# Mutating a minibinder against a RelE/ParE family toxin

The target is a type II toxin-antitoxin system RelE/ParE family toxin from Pseudomonadota.

Target sequence: MKDLDRLYEFGVEQFGLKQADRYFDGLIARFEIIARNPWLAPAVEHLLSGLRRSVYFSHSIYYLSDASGIQIIRILGREDVTQALR

Starting binder: MPSRSDLLKEYLEKRGIFLSDPEPSEEDKKMIREILEKYPEFDYDDPQALLVAAALAKIRGESVAAALQRTVAAILKRKAQ

In silico complex, binder last:
């Protein structure tokens, strides 16, 4: 949830509410696409066996999948790296 | 009362989408900063890999320091190729 909050707040600040809402809604739709077909996104095996990364515009969605669905670990853009390390 | 974040979480979970929310500790952040200062050649995806590795370690109850060291080794191996 913190990643989503940061992503949305950055979008509002940079592009305004309308564009931030469109970006956010599209991100949520991407989560649903990933949940339906978790194996389409490339694996990131050097971090953890089974970890995958789906790229949505300027953000990377890192997730695991199992029989229950998908577990989103982090959603990261460049701004998130700088903010996350302060 | 449920917040907007709580309502979104419930919406997603009904669809099989589970959000983790592991906040890095100040110790975690310090370790990652020190790694990035030591390895200025780490770029683009490398800082993200460190953040994800720390998050996974916290979710699994494993050592963050050990997870970061394994990730550093993996990044260095890729860059040597």
């Amino acid at each position: 949830m913190k990643d989503l909050d940061r992503l949305y707040e950055f979008g509002v600040e940079q592009f305004g509410l309308k564009q931030a809402d469109r970006y956010f809604d599209g991100l949520i739709a991407r989560f649903e696409i990933i949940a339906r077909n978790p194996w389409l996104a490339p694996a990131v095996e050097h971090l953890l066996s089974g970890l995958r990364r789906s790229v949505y515009f300027s953000h990377s969605i890192y997730y695991l999948s199992d029989a229950s669905g998908i577990q989103i670990i982090r959603i990261l853009g460049r701004e998130d790296v700088t903010q996350a390390l302060r | 009362m449920p917040s907007r974040s709580d309502l979104l979480k419930e919406y997603l979970e009904k669809r099989g989408i589970f959000l983790s929310d592991p906040e890095p500790s100040e110790e975690d952040k310090k370790m990652i900063r020190e790694i990035l200062e030591k390895y200025p050649e780490f770029d683009y995806d490398d800082p993200q890999a460190l953040l994800v590795a720390a998050a996974l370690a916290k979710i699994r109850g494993e050592s963050v320091a050990a997870a970061l060291q394994r990730t550093v080794a993996a990044i260095l191996k890729r860059k040597a190729q």

All structures and effects on binding described here are computed predictions, not measurements.

## The strand and helix 3

Trial 1 mutates the starting binder, our first template: G to S at position 16, I to V at 17, F to G at 18 and P to L at 47. Predicted binding is essentially unchanged, and the template stays. The binder's strand gives up side-chain contacts with target E32, A35 and S68 but keeps its backbone hydrogen bonds to I70 and I72, which may explain the tolerance.

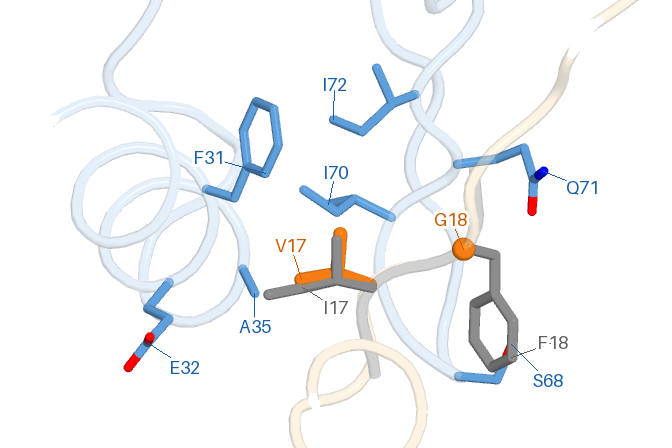
I to V at 17 and F to G at 18 near target F31, I70 and I72, with old side chains gray, new ones orange and target residues blue. Each close-up shows one of several predicted models, with close polar atoms joined by dashes; the discussion ignores those that don't recur across predictions.

Trial 2 combines L to Y at position 19, A to L at 49, V to W at 52 and R to Q at 78. The predicted loss is large. The binder cannot be placed reliably, so the new contacts are unknown. Its V52 sat against target L47, Y62 and R74, where tryptophan may be too bulky.

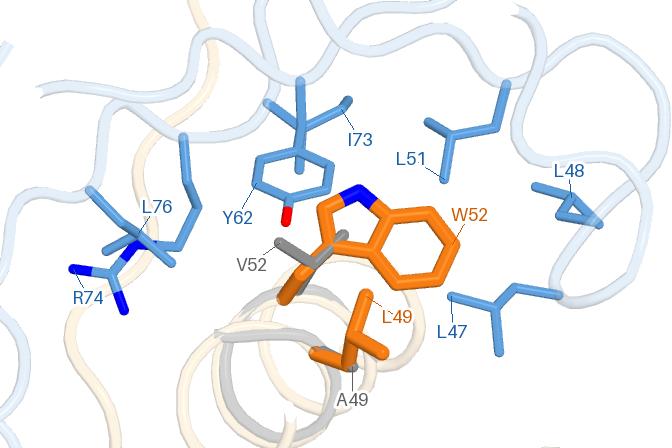
V to W at 52 and A to L at 49, with target L47, Y62 and R74.

Trial 3 makes Y to I at position 44, Q to K at 48 and R to Y at 78. The modelled interaction gets stronger, and this becomes the template. Binder I44 rests against target R78 and V81, where tyrosine only grazed R78. Binder K48 loses glutamine's hydrogen bonds but lies along target Y62, L76 and G77, while Y78 keeps the contact with target H46. Better nonpolar packing is plausible, though no single mutation can take the credit.

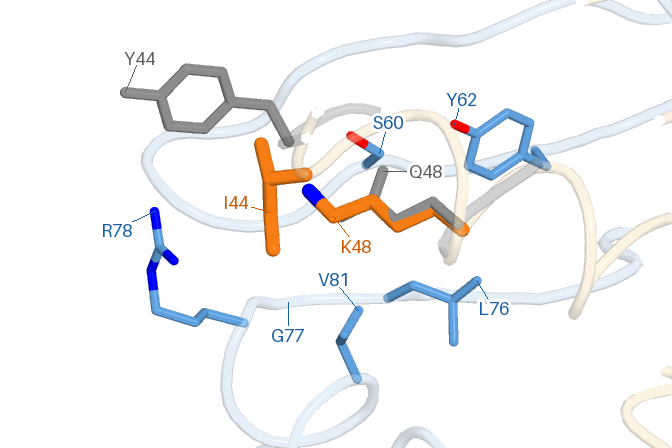
Q to K at 48 and Y to I at 44, with target Y62, L76, R78 and V81.

## Helix 1 and the length of helix 3

Trial 4 brings S to N at position 5, L to R at 12 and E to N at 23. Predicted binding is sharply reduced. The binder shifts, losing the contact of its L12 with target F31 and the salt bridge from its E23 to target R6. Putting a charge on a hydrophobic face probably dislodges helix 1.

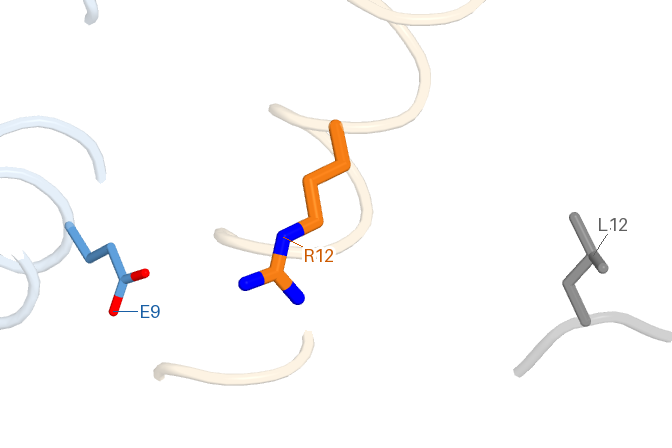
L to R at 12 near target E9, with the old binder laid onto the new pose.

In trial 5, the mutations are G to W at position 16, L to I at 51, I to S at 59 and Y to E at 78. The modelled interaction gets much weaker. Binder I51 still meets target L76, and E78 gains a hydrogen bond to target H46, but S59 lets go of target I73. Uncovering that hydrophobic side chain may contribute.

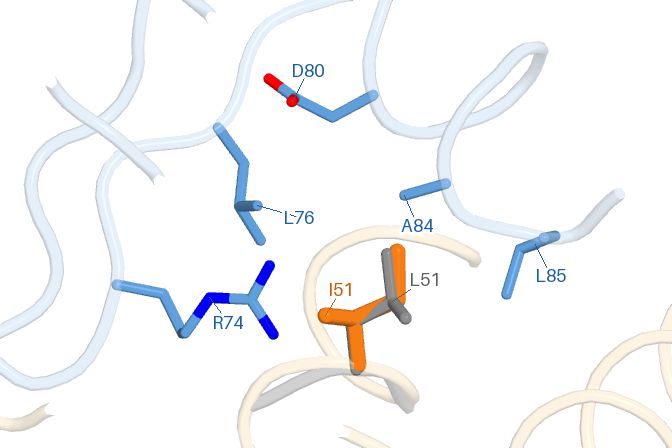
L to I at 51, with target L76, A84 and L85.

Trial 6 tests E to I at position 23, K to M at 48 and R to F at 60. Predicted binding is about the same, so the template stands. Binder M48 covers target Y62, L76 and G77 as lysine did and also reaches V81, suggesting that a long, flexible chain matters more here than charge. The salt bridge to target R6 disappears without evident net cost.

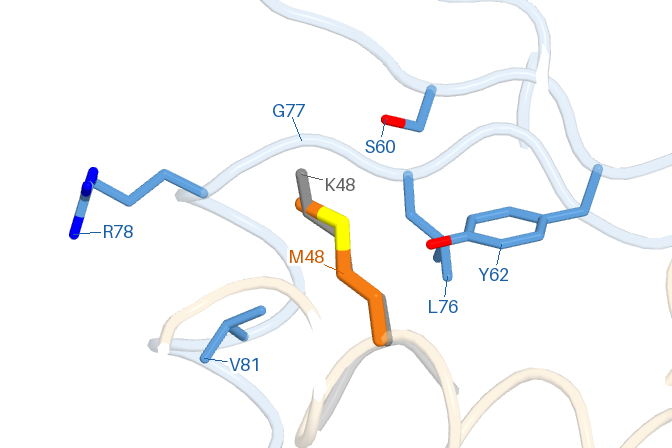
K to M at 48, with target Y62, L76, G77 and V81.

Trial 7 introduces P to V at position 47, A to V at 49, I to L at 59 and Q to A at 69. The result is a predicted gain, and all four enter the template. Binder V49 reaches target L48 as well as L47, and binder V52 and A53 also close on L48. Positions 47 and 59 keep their partners, target V81 and I73, while 69 makes no lasting contact. Fuller burial of target L48 seems the likeliest reason.

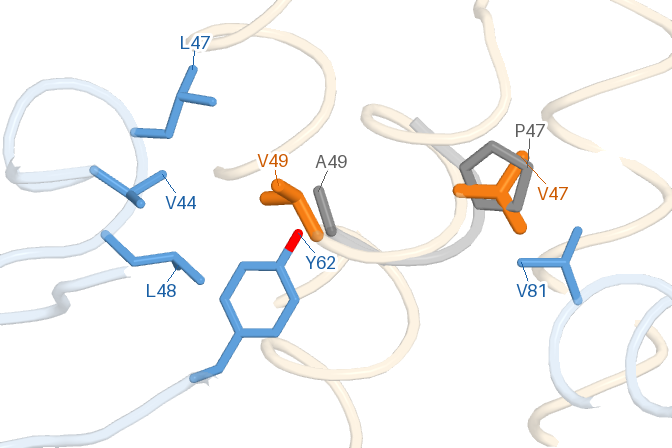
A to V at 49 and P to V at 47, with target L47, L48 and V81.

Trial 8 changes R to E at position 15, K to Q at 48, L to Q at 51 and L to D at 59. A large predicted loss follows. Binder Q48, Q51 and D59 all find hydrogen bonds, but they abandon target V81, A84 and I73, respectively. The new bonds probably cannot repay the lost packing and the cost of stripping water from polar groups.

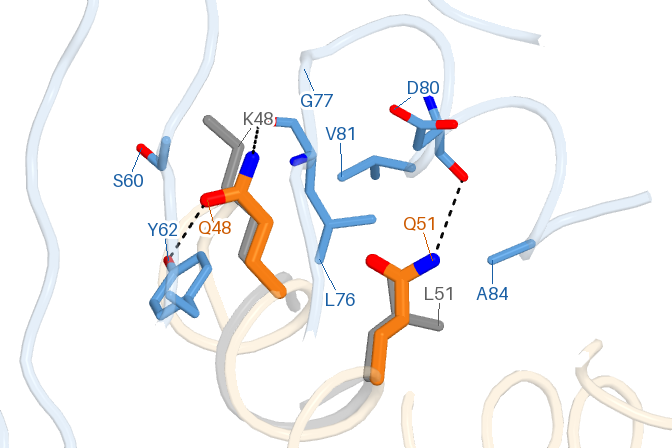
K to Q at 48 and L to Q at 51, with target Y62, L76 and D80.

## Around target I73 and R74

Trial 9 carries S to I at position 5, I to Y at 17, V to W at 52 and L to N at 59. Predicted binding falls steeply. There is no trustworthy placement to read contacts from. This also happened with tryptophan at 52 in trial 2, which suggests crowding, although other mutations accompany it both times.

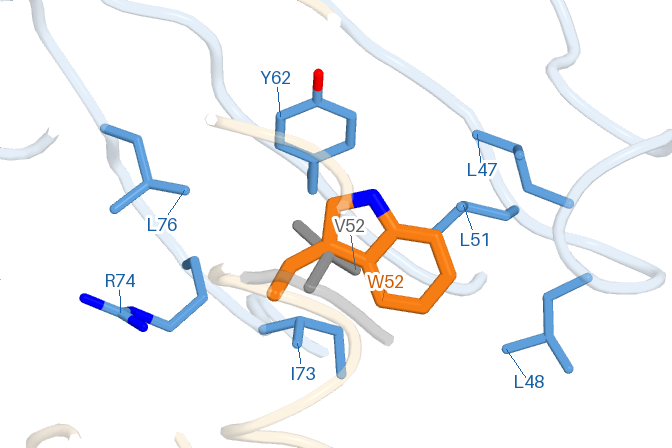
V to W at 52, with target L48, L51, Y62 and R74.

Trial 10 makes L to M at position 8, I to L at 44 and A to R at 55. The modelled interaction gets weaker. Where alanine simply touched target R74, binder R55 forms a salt bridge with target D3 but sits near the positive R6 and R74, so repulsion may offset the attraction. Binder M8 also trades target I28 for M1.

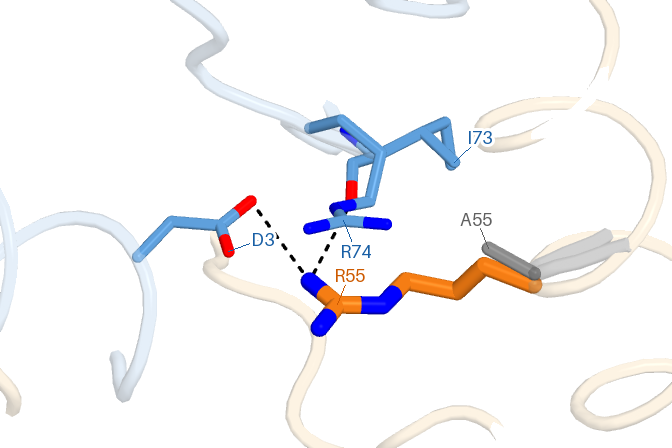
A to R at 55, with target D3, I73 and R74.

With S to N at position 20, E to Y at 23 and V to I at 52, trial 11 gives a large predicted loss. Binder I52 keeps valine's partners and adds target L76. However, the hydrogen bonds from binder positions 20 and 48 to target Q71 and S60 vanish, as does the salt bridge to R6. Even an extra methyl group may disturb the fit, but its effect cannot be separated from the others.

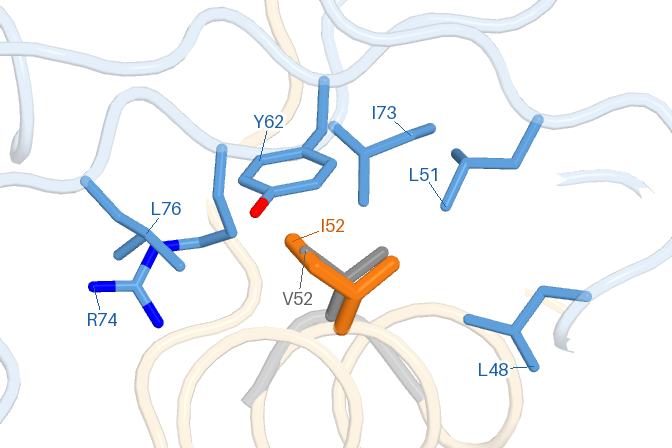
V to I at 52, with target Y62, R74 and L76.

## The strand and its hydrophobic neighbors

Trial 12 combines L to I at position 12, L to M at 19 and Y to A at 78. The modelled interaction is far weaker. Binder M19 retains target M1, L4 and I72, whereas I12 leaves target F31 and A78 only brushes target H46. Those flanking losses look the more likely cause.

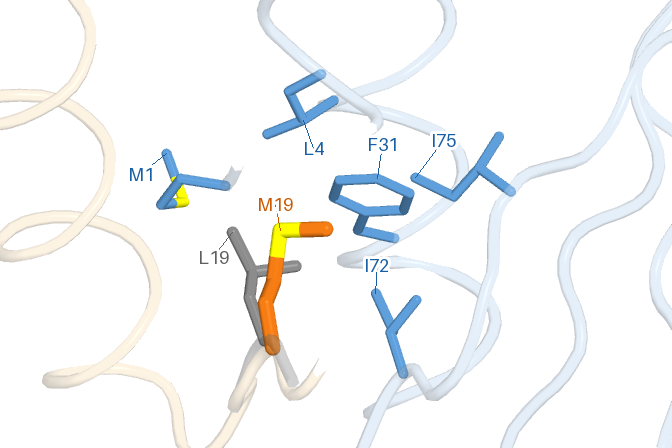
L to M at 19, with target M1, L4 and I72.

Trial 13 tests I to Y at position 17, V to L at 49 and A to D at 53. Predicted binding is greatly reduced. Binder Y17 loses target E32 and I72, and the backbone bond from binder G16 to target I70 breaks, as though the ring pries the strand away. Binder positions 49, 52 and 53 all lose target L48, a poor neighbor for aspartate.

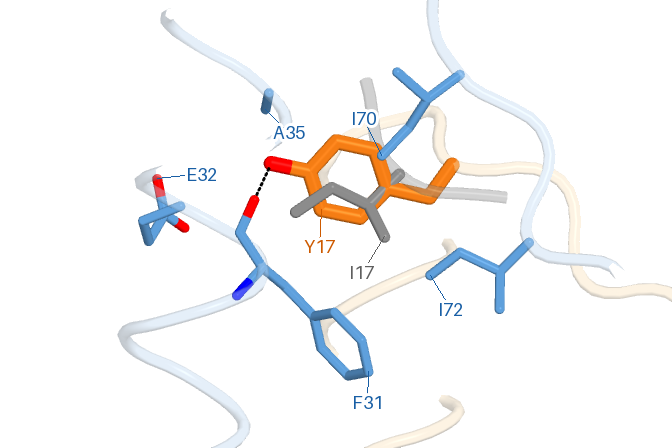
I to Y at 17, with target F31, A35, I70 and I72.

In trial 14, L to Y at position 19, S to E at 20 and L to M at 56 weaken the modelled interaction. Binder Y19 and M56 touch more of the target, but E20 loses serine's hydrogen bonds to target Q71 and I72. Binder V49, V52 and A53 also slip off target L48. The added contacts apparently do not make up for this.

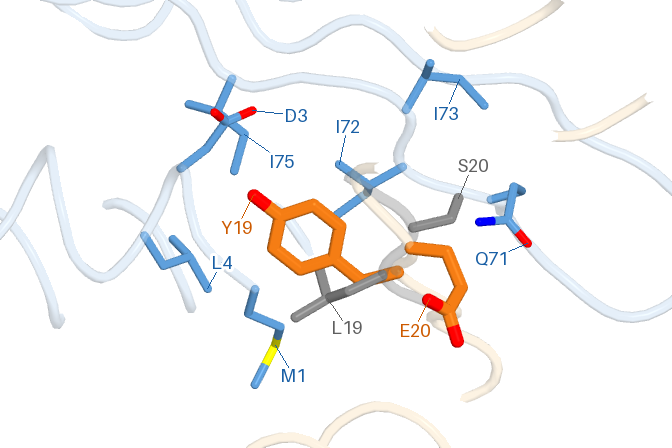
L to Y at 19 and S to E at 20, with target L4, Q71 and I72.

## The helices and the loop after the strand

Trial 15 introduces R to V at position 33, A to F at 74 and I to V at 75. Predicted binding is reduced. Binder V33 still touches target L85 but cannot replace arginine's hydrogen bond to the backbone of target R86. In helix 4, positions 74 and 75 both release target L47, with F74 meeting H46 instead. Either site could be responsible.

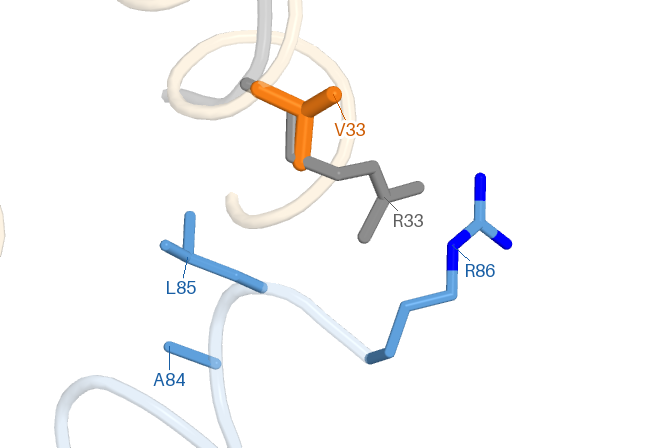
R to V at 33, with target A84, L85 and R86.

Trial 16 changes S to A at position 20, D to G at 21, K to I at 48 and A to V at 55. The outcome is a predicted loss. Binder D21 had hydrogen-bonded to the backbone of target M1, K2 and D3, and glycine holds none of them. Binder A20 and I48 also drop the bonds to target Q71 and S60, and new nonpolar contacts with I73 seem not to compensate.

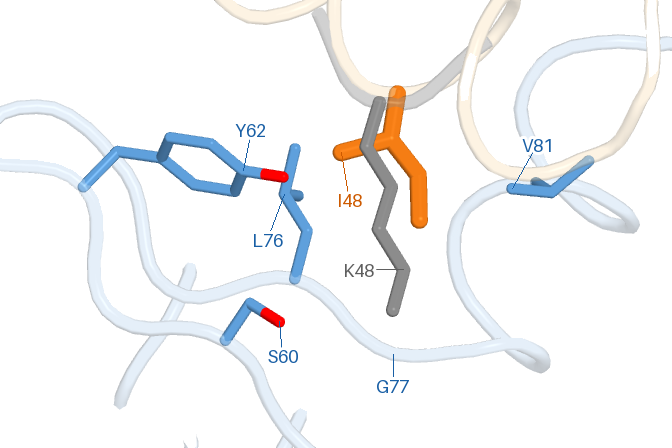
K to I at 48, with target S60, Y62, L76 and V81.

Trial 17 brings I to V at position 17, I to S at 32 and Y to L at 78. The modelled interaction holds about level, and the template is kept. As in trial 1, binder V17 preserves contact with target F31, I70 and I72. Binder L78 still covers target H46, and I32 was only marginally engaged, so probably little of importance is removed.

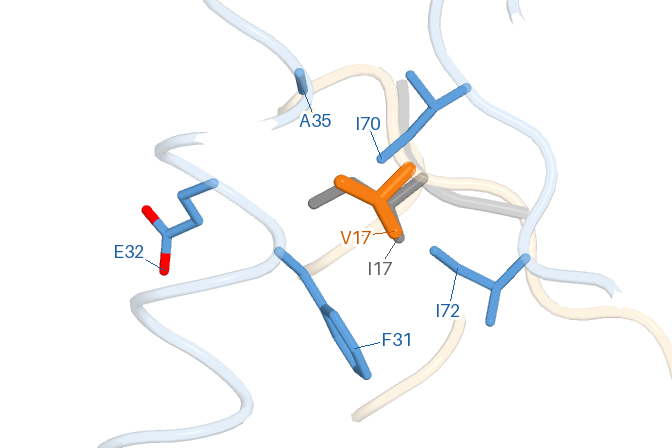
I to V at 17, with target F31, I70 and I72.

Trial 18 makes F to L at position 18, P to Y at 22, R to K at 33 and V to R at 52. Predicted binding drops heavily. The strand stays paired at 18, but binder R52 loses target L48 and R74, and binder D21 loosens from the target's N-terminus. A long cation probably suits neither the leucines nor the arginine around position 52.

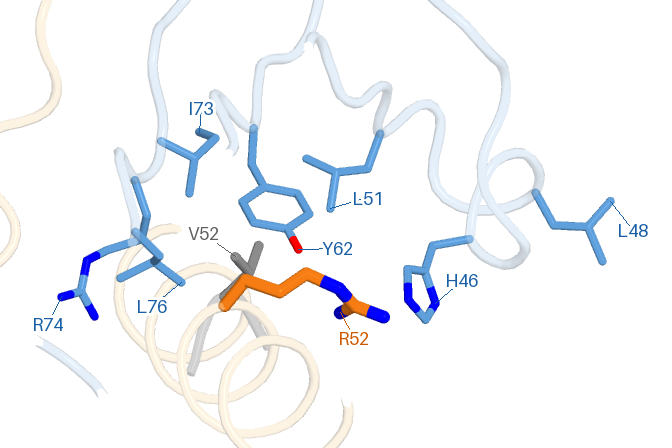
V to R at 52, with target L48, L51, Y62 and R74.

Trial 19 combines D to W at position 21, P to E at 22, I to V at 44 and Y to H at 78. The modelled interaction weakens. Binder W21 leans on target D3 and R74 without aspartate's hydrogen bonds, and the shorter V44 scarcely reaches target R78 and V81. Both changes may contribute.

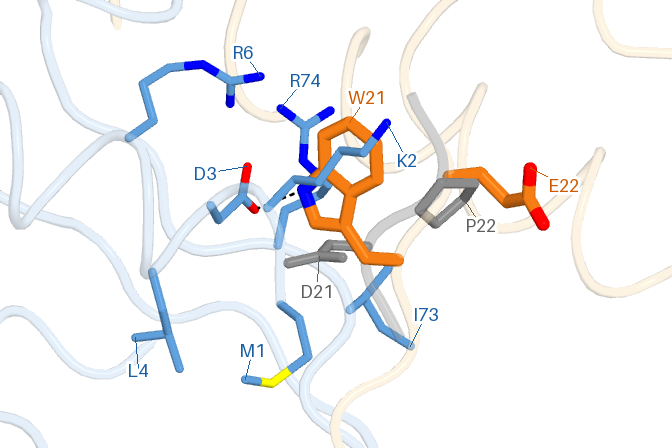
D to W at 21 and P to E at 22, with target M1, K2, D3 and R74.

## The whole interface

The best design overall is the template from trial 7. It carries I44, K48 and Y78 from trial 3, together with V47, V49, L59 and A69.

Final binder: MPSRSDLLKEYLEKRGIFLSDPEPSEEDKKMIREILEKYPEFDIDDVKVLLVAAALAKLRGESVAAALARTVAAILKYKAQ

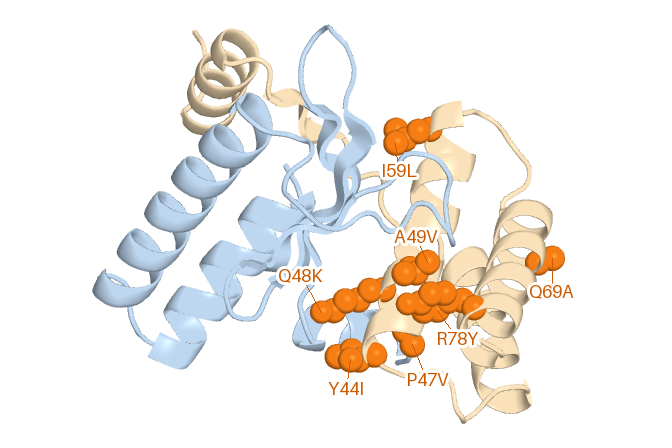
The final complex, with the target pale blue, the binder pale orange and side chains that differ from the start as orange spheres.

Because mutations always came in groups, preferences at single positions are inferences. The predictions favor a binder strand paired with target I70 and I72, with isoleucine or valine at 17 and leucine at 19. They also favor serine at 20 and aspartate at 21 to hydrogen-bond with target Q71 and the N-terminal backbone, and leucines at 8 and 12 to cover target F24, I28 and F31.

On helix 3, they favor closely fitted nonpolar side chains: isoleucine at 44, valines at 49 and 52 around target L48, alanines at 53 and 55, and leucines at 51 and 59 against target L76 and I73. Position 48 suits a long, unbranched lysine or methionine, and on helix 4, position 78 suits tyrosine or leucine against target H46.

The predictions disfavor aromatic rings at 17, anything larger than valine at 52, polar or charged residues at 12, 51, 53 and 59, and extra packing bought at the expense of the hydrogen bonds at 20 and 21.